Substitutions in a minibinder against a YbhB/YbcL family protein

The starting design is a 75-residue minibinder that rests its second and third helices against the loops of a YbhB/YbcL family Raf kinase inhibitor-like protein from Hyphomicrobiales. All structures and binding effects described here come from a prediction model, not from experiments.

Target: MTFSLKSSAFGDGGRIPAKYTPDEDDLSPPLEWSDPPVGTKSFALVVEDPDAPSGTFHHWGLYNIMGERTLLPEGIGHGAKTNAKTNAKTSAKTKTERLGKGINDFGEPRYHGPAPPKGHGTHHYHFKLAALDVESLSRAPEMSVADIWKSAEKHMLGQAELIGIYSR

Starting design: QEEEEEVPMDFDSPEFIEFMERLEKEAKDFSPTMRRLALKLLEELERIEAKYGPGVVKVSLRIYKQYMYFKAQLQ

The predicted pose of the binder on its target:
Amino acid sequence: MTFSLKSSAFGDGGRIPAKYTPDEDDLSPPLEWSDPPVGTKSFALVVEDPDAPSGTFHHWGLYNIMGERTLLPEGIGHGAKTNAKTNAKTSAKTKTERLGKGINDFGEPRYHGPAPPKGHGTHHYHFKLAALDVESLSRAPEMSVADIWKSAEKHMLGQAELIGIYSR
Amino acid sequence: QEEEEEVPMDFDSPEFIEFMERLEKEAKDFSPTMRRLALKLLEELERIEAKYGPGVVKVSLRIYKQYMYFKAQLQ
């Protein structure tokens, strides 16, 4: 079986609903995956647009996703700086998962969805999920999304990709 | 770690001056999220100009990417 990444909100190569863009709520889309490589201990996720005017634009980066996960629910990509509910470590009764959040190219540690310039045609948003043989990546203050992927490559057992499209 | 790059930007150029004026004026018509991000960029560019300008200033790649992203919005 092949390590694969899907969304219940759009198909591979399909349009990302406006709900997951600044045109509406700007929520991170729901993601789910199956068949990670044997030995997977954690995941890292990045979202990037290689069609942006200045080259690849990074929209989201998430790391230290526990190896037991098979999904990320809709909206998990909101930043941690807004309330106590954004950090799962605050639950005394649950296994602690402290998600690492990358600084996107808007300079924020959260998801921001597609906002391609009007008239620039269809942009392709690559959701890239790395399965890693370590439980955690080393944290650095304000790690960029590109840094997350670079760090993940050193521990990668496999990769899955989902492409969404959007235009304005 | 990704190599950090700096990009020269000419804060005295007509293109930059027009960008600052147009973005401030047109951001009111953006979605709430894009408006907030646009105003954040304007504040940062004003801060950079106040500290290092006028003229050609090296800015971070991240700032340059944001500049290009919003400049394209204003076509």
């Amino acid at each position: 079986m092949t390590f694969s990444l899907k969304s219940s909100a759009f198909g591979d190569g399909g349009r990302i609903p406006a709900k997951y863009t600044p045109d509406e709520d700007d929520l991170s889309p729901p993601l789910e995956w199956s068949d990670p490589p044997v030995g997977t201990k954690s995941f890292a996720l990045v979202v990037e647009d290689p069609d942006a005017p200045s080259g690849t634009f990074h929209h989201w980066g998430l790391y230290n996703i526990m190896g037991e996960r098979t999904l990320l629910p809709e909206g998990i990509g909101h930043g941690a700086k807004t309330n106590a509910k954004t950090n799962a470590k605050t639950s005394a009764k649950t296994k602690t998962e402290r998600l690492g959040k990358g600084i996107n190219d808007f300079g924020e540690p959260r998801y921001h969805g597609p906002a391609p310039p009007k008239g620039h045609g269809t942009h392709h948003y690559h959701f890239k999920l790395a399965a890693l043989d370590v439980e955690s990546l080393s944290r650095a203050p304000e790690m960029s999304v590109a840094d997350i992927w670079k760090s993940a490559e050193k521990h990668m057992l496999g990769q899955a990709e989902l492409i969404g499209i959007y235009s304005r | 770690q990704e190599e950090e790059e700096e990009v020269p930007m000419d804060f005295d150029s007509p293109e930059f001056i027009e960008f600052m004026e147009r973005l401030e004026k047109e951001a009111k018509d953006f979605s709430p999220t894009m408006r907030r991000l646009a105003l954040k960029l304007l504040e940062e560019l004003e801060r950079i100009e106040a500290k290092y300008g006028p003229g050609v200033v090296k800015v971070s790649l991240r700032i340059y990417k944001q500049y290009m992203y919003f400049k394209a919005q204003l076509q």

Binder Leu37, Gln66, Tyr69 and Phe70 gather around target Phe106. Binder Arg36 and Lys40 form salt bridges with target Glu108, as binder Lys65 does with target Asp105. Each trial alters the incumbent, the best binder so far.

Trial 1 makes E2Q, Y69E, A72S and Q73E. Binder Glu2 touches target Ala146, Tyr69 lies against target Phe57, Phe106 and Ala115, Ala72 meets target Pro117, and Gln73 hydrogen-bonds to target Ala115 and Arg168. The variant is far less likely to bind, by the model, and has no reliable pose. Burying a carboxylate among aromatic rings is a plausible cause.

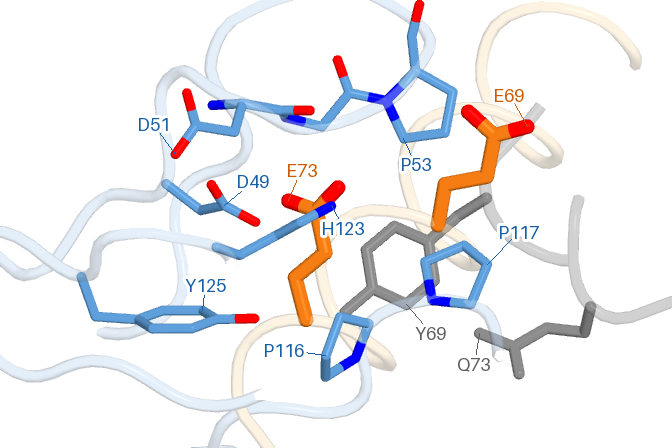
Y69E and Q73E overlaid on the incumbent's pose near target Pro53, Pro116 and Pro117, with old side chains gray, new ones orange and target residues blue. The close-ups each come from a single predicted structure, whose polar contacts are dashed; the text counts only contacts that most of the models share.

Trial 2 pairs R36K, at a salt bridge to target Glu108, with A72V, against target Pro117. This is predicted to diminish binding sharply, leaving the placement uncertain. Lysine keeps the charge but may lack arginine's reach, though valine's bulk could also matter.

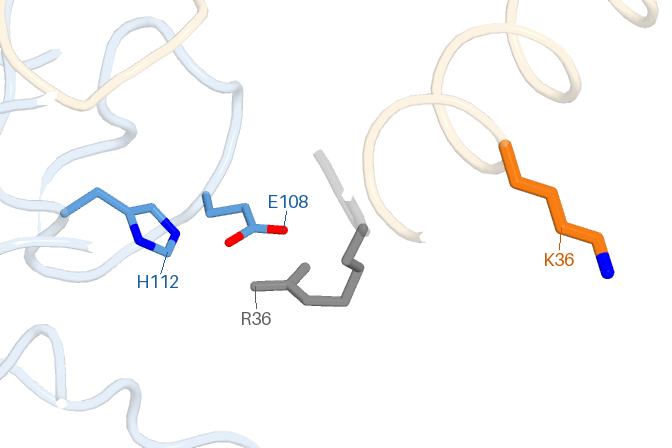
R36K overlaid near target Glu108 and His112.

Trial 3 tries R62Y and Y69W. In helix 3, Arg62 leans on target Ile103 and Asp105, while Tyr69 adjoins target Phe57 and Phe106. Predicted binding falls steeply, and no dependable pose emerges. Tryptophan may be too large here, or the charge near target Asp105 may be missed.

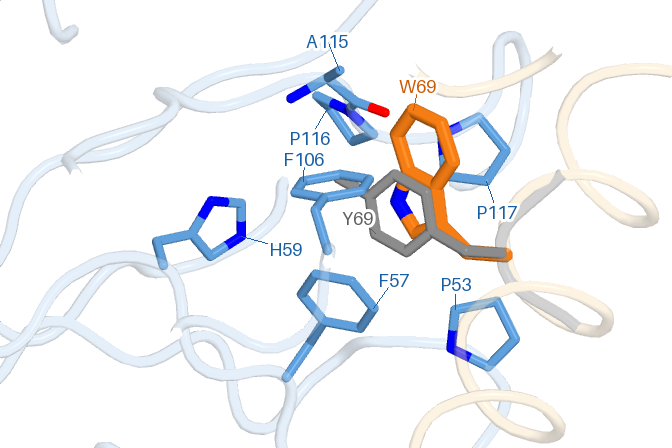
Y69W overlaid near target Phe57, Phe106 and Ala115.

Trial 4 combines Q1Y, R36V, Y64F and A72I. Binder Gln1 grazes target Asp147 and Lys150, and Tyr64 grazes target Ser54; Arg36 and Ala72 meet target Glu108 and Pro117. The model finds binding much less likely and cannot settle on a pose. Valine cannot form a salt bridge, and isoleucine may crowd the proline.

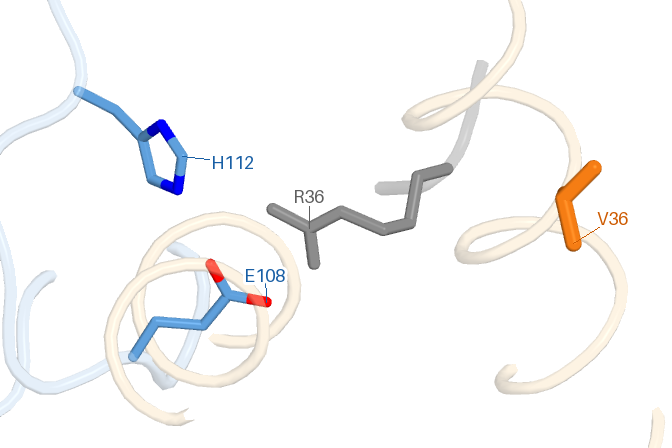
R36V overlaid near target Glu108 and His112.

Trial 5 makes Q1E and E2K in the binder's N-terminal tail, near target Asp147 and Ala146, plus K40E and Q66S. Lys40 hydrogen-bonds to the backbone of target Phe106 and Gly107, and Gln66 to that of target Asp105 and Phe106. The predicted loss is large, with no trustworthy pose. Binder Glu40 would probably repel target Glu108, and serine may fall short of the backbone.

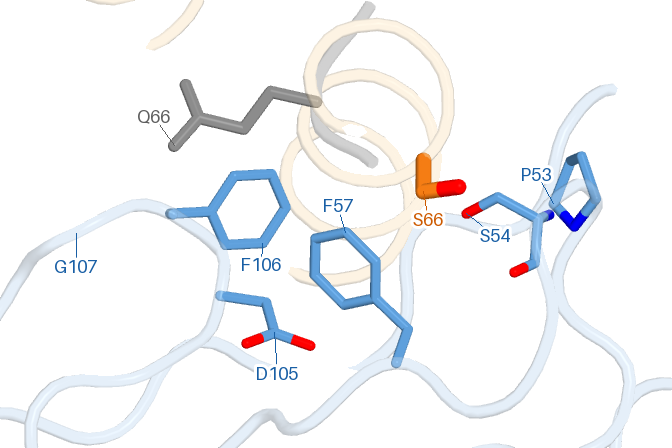
Q66S overlaid near target Asp105, Phe106 and Gly107.

Trial 6 brings L37F, K65L, A72L and Q75M. Binder Leu37 contacts target Phe106 and His112, Lys65 engages target Thr56, Phe57 and Asp105, Ala72 meets target Pro117, and Gln75 brushes target His120. Binding becomes far less likely, by the model, and the pose is unresolved. Leucine cannot supply Lys65's salt bridge or backbone hydrogen bond, which may contribute.

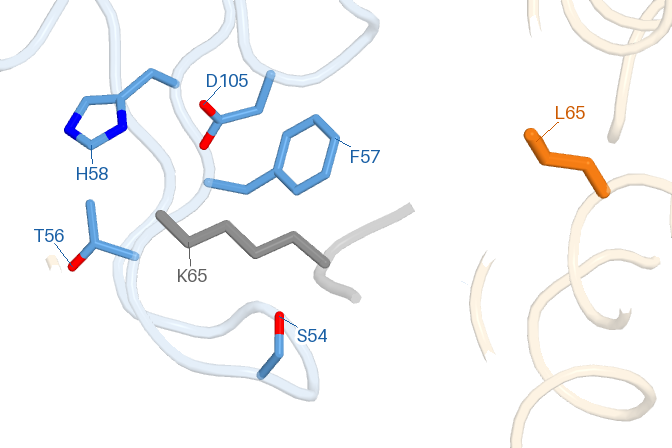
K65L overlaid near target Thr56, Phe57 and Asp105.

Trial 7 changes two of those positions with K65I and A72R, facing target Asp105 and Pro117. It is predicted to diminish binding greatly, without a credible pose. The polar tip of Lys65 is again a suspect, but so is extra bulk at binder position 72.

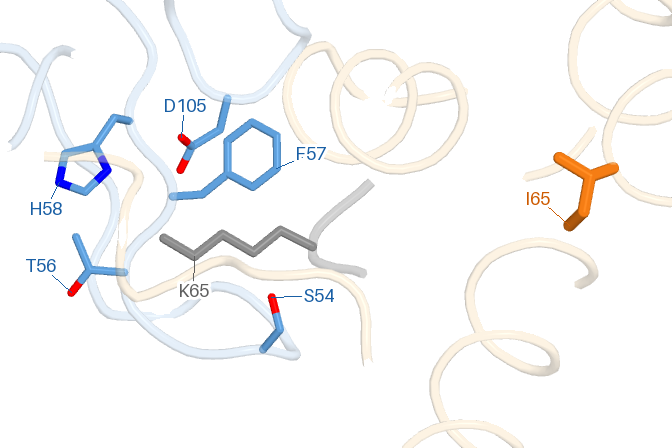
K65I overlaid near target Thr56, Phe57 and Asp105.

Trial 8 introduces S31I and M34Y around the start of helix 2. Ser31 hydrogen-bonds to the backbone of target Pro22, and Met34 nestles against target Pro22 and Ala115. The variant is much less likely to bind, by the model, and cannot be placed reliably. Isoleucine lacks the hydroxyl, and a rigid ring may fit less readily than flexible methionine.

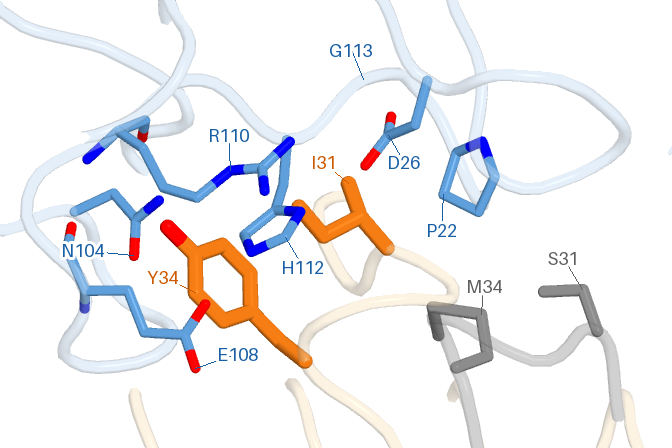
S31I and M34Y overlaid near target Pro22, Asp26 and His112.

Trial 9 makes E2D, R36Y, L37F and A72V, where the binder meets target Ala146, Glu108, Phe106 and Pro117, respectively. Predicted binding drops heavily. Binder Asp2 loses contact, and Tyr36 offers target Glu108 a hydrogen bond in place of a salt bridge. Phe37 adds contact with target Glu108 and Val72 with target Pro53, but Lys40 and Gln73 lose hydrogen bonds to the backbone of target Gly107 and Ala115. The larger side chains may be nudging the helices away.

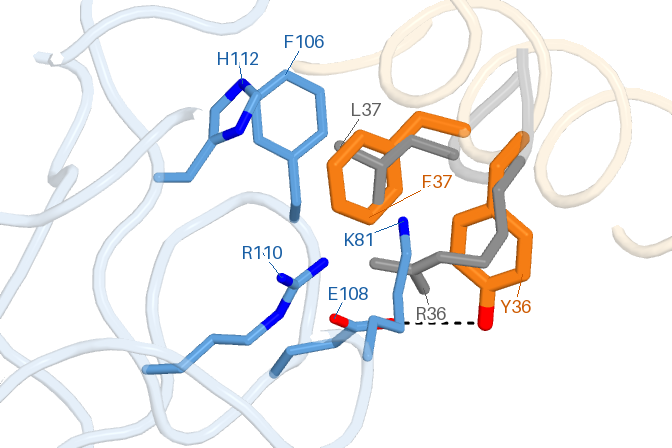
L37F and R36Y near target Phe106, Glu108 and His112.

Trial 10 pairs E2Y, beside target Ala146, with M68A, against target Ser54. This is predicted to boost binding, and the variant becomes the incumbent. Binder Tyr2 rests on target Asp147, while Ala68 only skims target Pro53 and Ser54. A neutral ring may suit that acidic neighbor better than glutamate, or trimming methionine may let helix 3 settle.

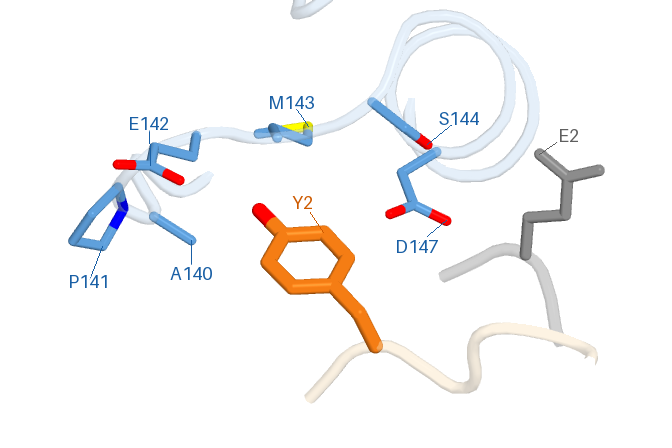
E2Y, with the old binder overlaid on the new pose, near target Ser144 and Asp147.

Trial 11 tests E4D in the tail and E44N in helix 2, where neither residue steadily touches the target. The model rates binding far less likely and gives no firm pose. The contacts do not explain this.

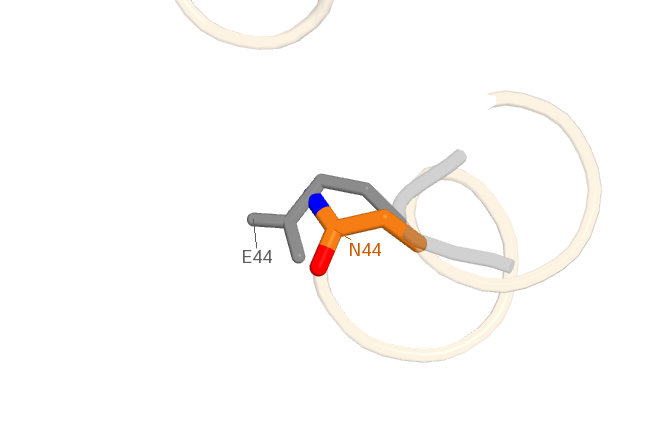
E44N overlaid on the incumbent's pose, with no target residue close enough to draw.

Trial 12 combines R36K, opposite target Glu108, with Y69A, against target Phe57, Phe106 and Ala115. Binding is predicted to diminish severely, and the pose becomes uncertain. Alanine probably leaves a hollow, although R36K also featured in trial 2.

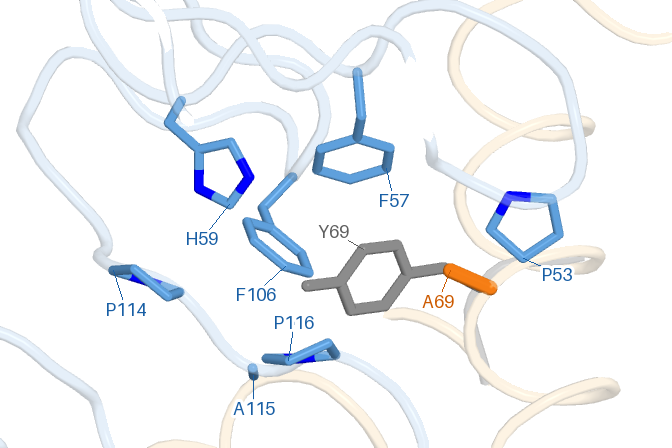
Y69A overlaid near target Phe57, Phe106 and Ala115.

Trial 13 makes Y2R, at target Asp147, and K40R, at target Glu108 and the adjoining backbone. The result is far less likely to bind, by the model. Binder Arg2 finds no steady partner, Arg40 keeps the salt bridge but not the backbone hydrogen bonds, and Gln66 no longer presses on target Asp105. Positive charge alone seems insufficient.

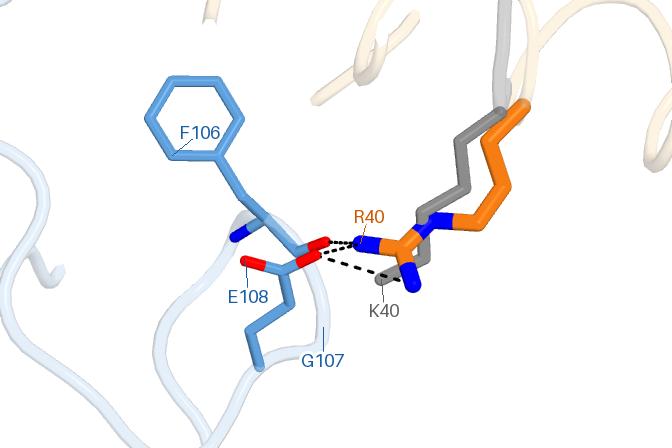
K40R near target Phe106, Gly107 and Glu108.

Trial 14 makes Q1S, E3D and D12S at loop positions without steady contacts, plus Y69F, where tyrosine hydrogen-bonds to the backbone of target Ala115. The set is predicted to boost binding and becomes the incumbent. Binder Phe69 keeps the ring's packing without that bond, and Lys40 loses its bond to target Gly107. Ser1 and Asp3 brush target Asp147 and Ser144, while Ser12 stays clear. Binder Tyr2 shifts onto target His58 and Asp105, hydrogen-bonding to the latter. This reseated tail may explain the gain, though no substitution is isolated.

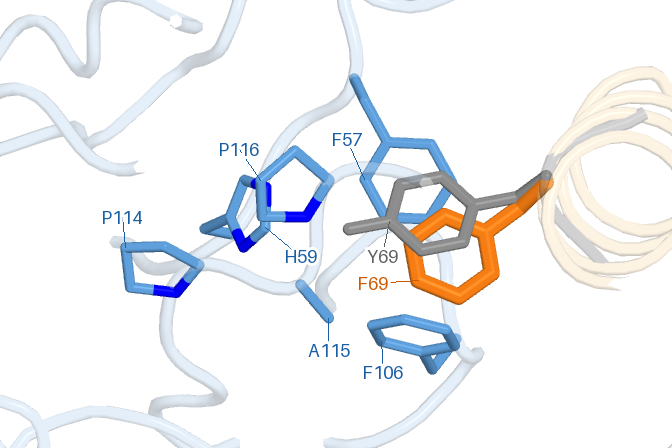
Y69F near target Phe57, Phe106 and Ala115.

Trial 15 applies S1Q and Y2E. Binder Ser1 grazes target Asp147, while Tyr2 sits among target His58, Asp105, Ser144 and Ala146, its backbone bonded to target Asp147. The variant is less likely to bind, by the model. Binder Gln1 reaches target Lys150, but Glu2 has no steady contact and Asp3 nears the like charge of target Asp147. The ring probably anchors the tail.

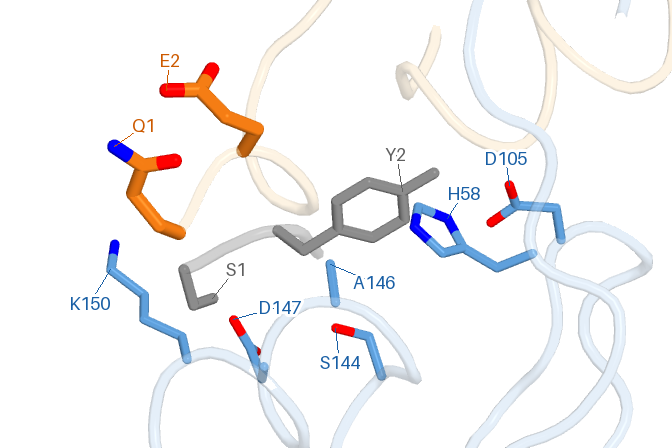
Y2E and S1Q near target His58, Asp105 and Asp147.

Trial 16 combines S1K and D3N, near target Asp147 and Ser144, with T33F and M34I, both on target Pro22. It is predicted to diminish binding substantially. Binder Phe33 additionally reaches target Asp25 and Asp26, but Ile34 loses target Ala115. Lys1 and Asn3 lack steady contacts, and Tyr2 slips from target His58 and Asp105 back to Asp147. The new packing apparently cannot offset these losses.

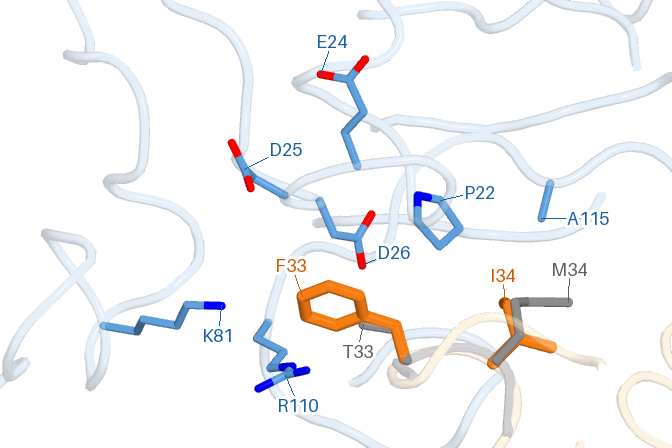
T33F and M34I near target Pro22, Asp25, Asp26 and Ala115.

Trial 17 makes Y2N, R36G, A68D and A72L, at binder residues facing target His58, Glu108, Ser54 and Pro117, respectively. Modelled binding is far poorer, with no convincing pose. Losing both the tail's ring and a salt bridge could account for it, and glycine may also weaken helix 2.

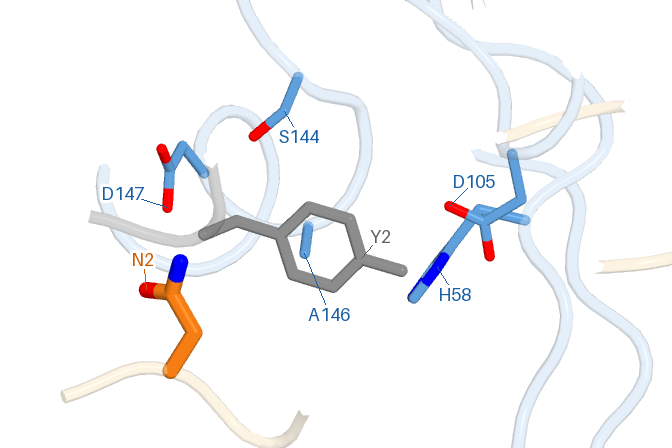
Y2N overlaid near target His58, Asp105 and Asp147.

Trial 18 tries M34Y, L37R, R62N and F69Y. Binder Met34 touches target Pro22 and Ala115, Leu37 and Phe69 flank target Phe106, and Arg62 now hydrogen-bonds to the backbone of target Asn104. Binding is much less likely, by the model, and no pose is secure. Tyr69 worked within the starting pose, so suspicion falls more on the others, such as a charge replacing leucine against an aromatic ring.

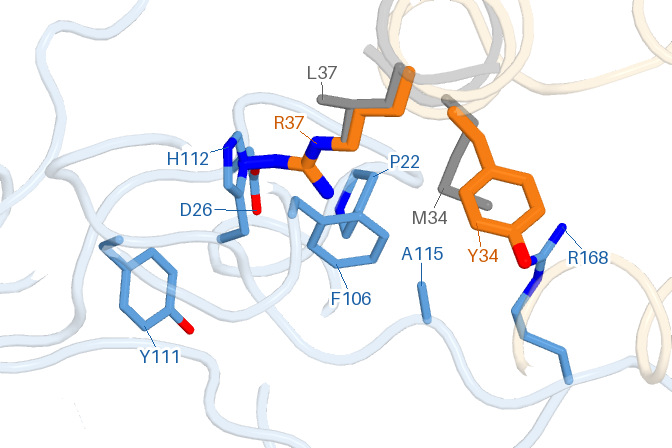
L37R and M34Y overlaid near target Pro22, Phe106 and His112.

The best design overall comes from trial 14 and carries Q1S, E2Y, E3D, D12S, M68A and Y69F. It is far more likely to bind than the start, by the model, and its interface is confidently predicted.

Final design: SYDEEEVPMDFSSPEFIEFMERLEKEAKDFSPTMRRLALKLLEELERIEAKYGPGVVKVSLRIYKQYAFFKAQLQ

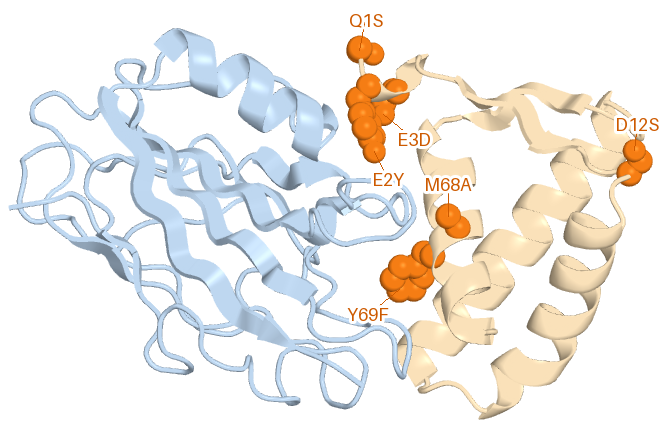
The final complex, with the target pale blue, the binder pale orange and side chains that differ from the start as orange spheres.

Because substitutions always came in groups, the preferences at single positions are inferences. The predictions favor a nonpolar core around target Phe57 and Phe106, built from binder Leu37, Phe69 and Phe70, with Met34 against target Pro22 and Ala115. Around it they favor binder Arg36 and Lys40 for target Glu108, Lys65 for target Asp105, and Ser31, Arg62, Gln66 and Gln73 for hydrogen bonds to the target's backbone. They also favor tyrosine at binder position 2, beside target His58 and Asp105, and alanine at 68 and 72. They argue against enlarging binder Ala72, putting charge into the core, replacing the ring at 69 with something tiny or larger, and swapping the salt-bridging residues, even for others of the same charge.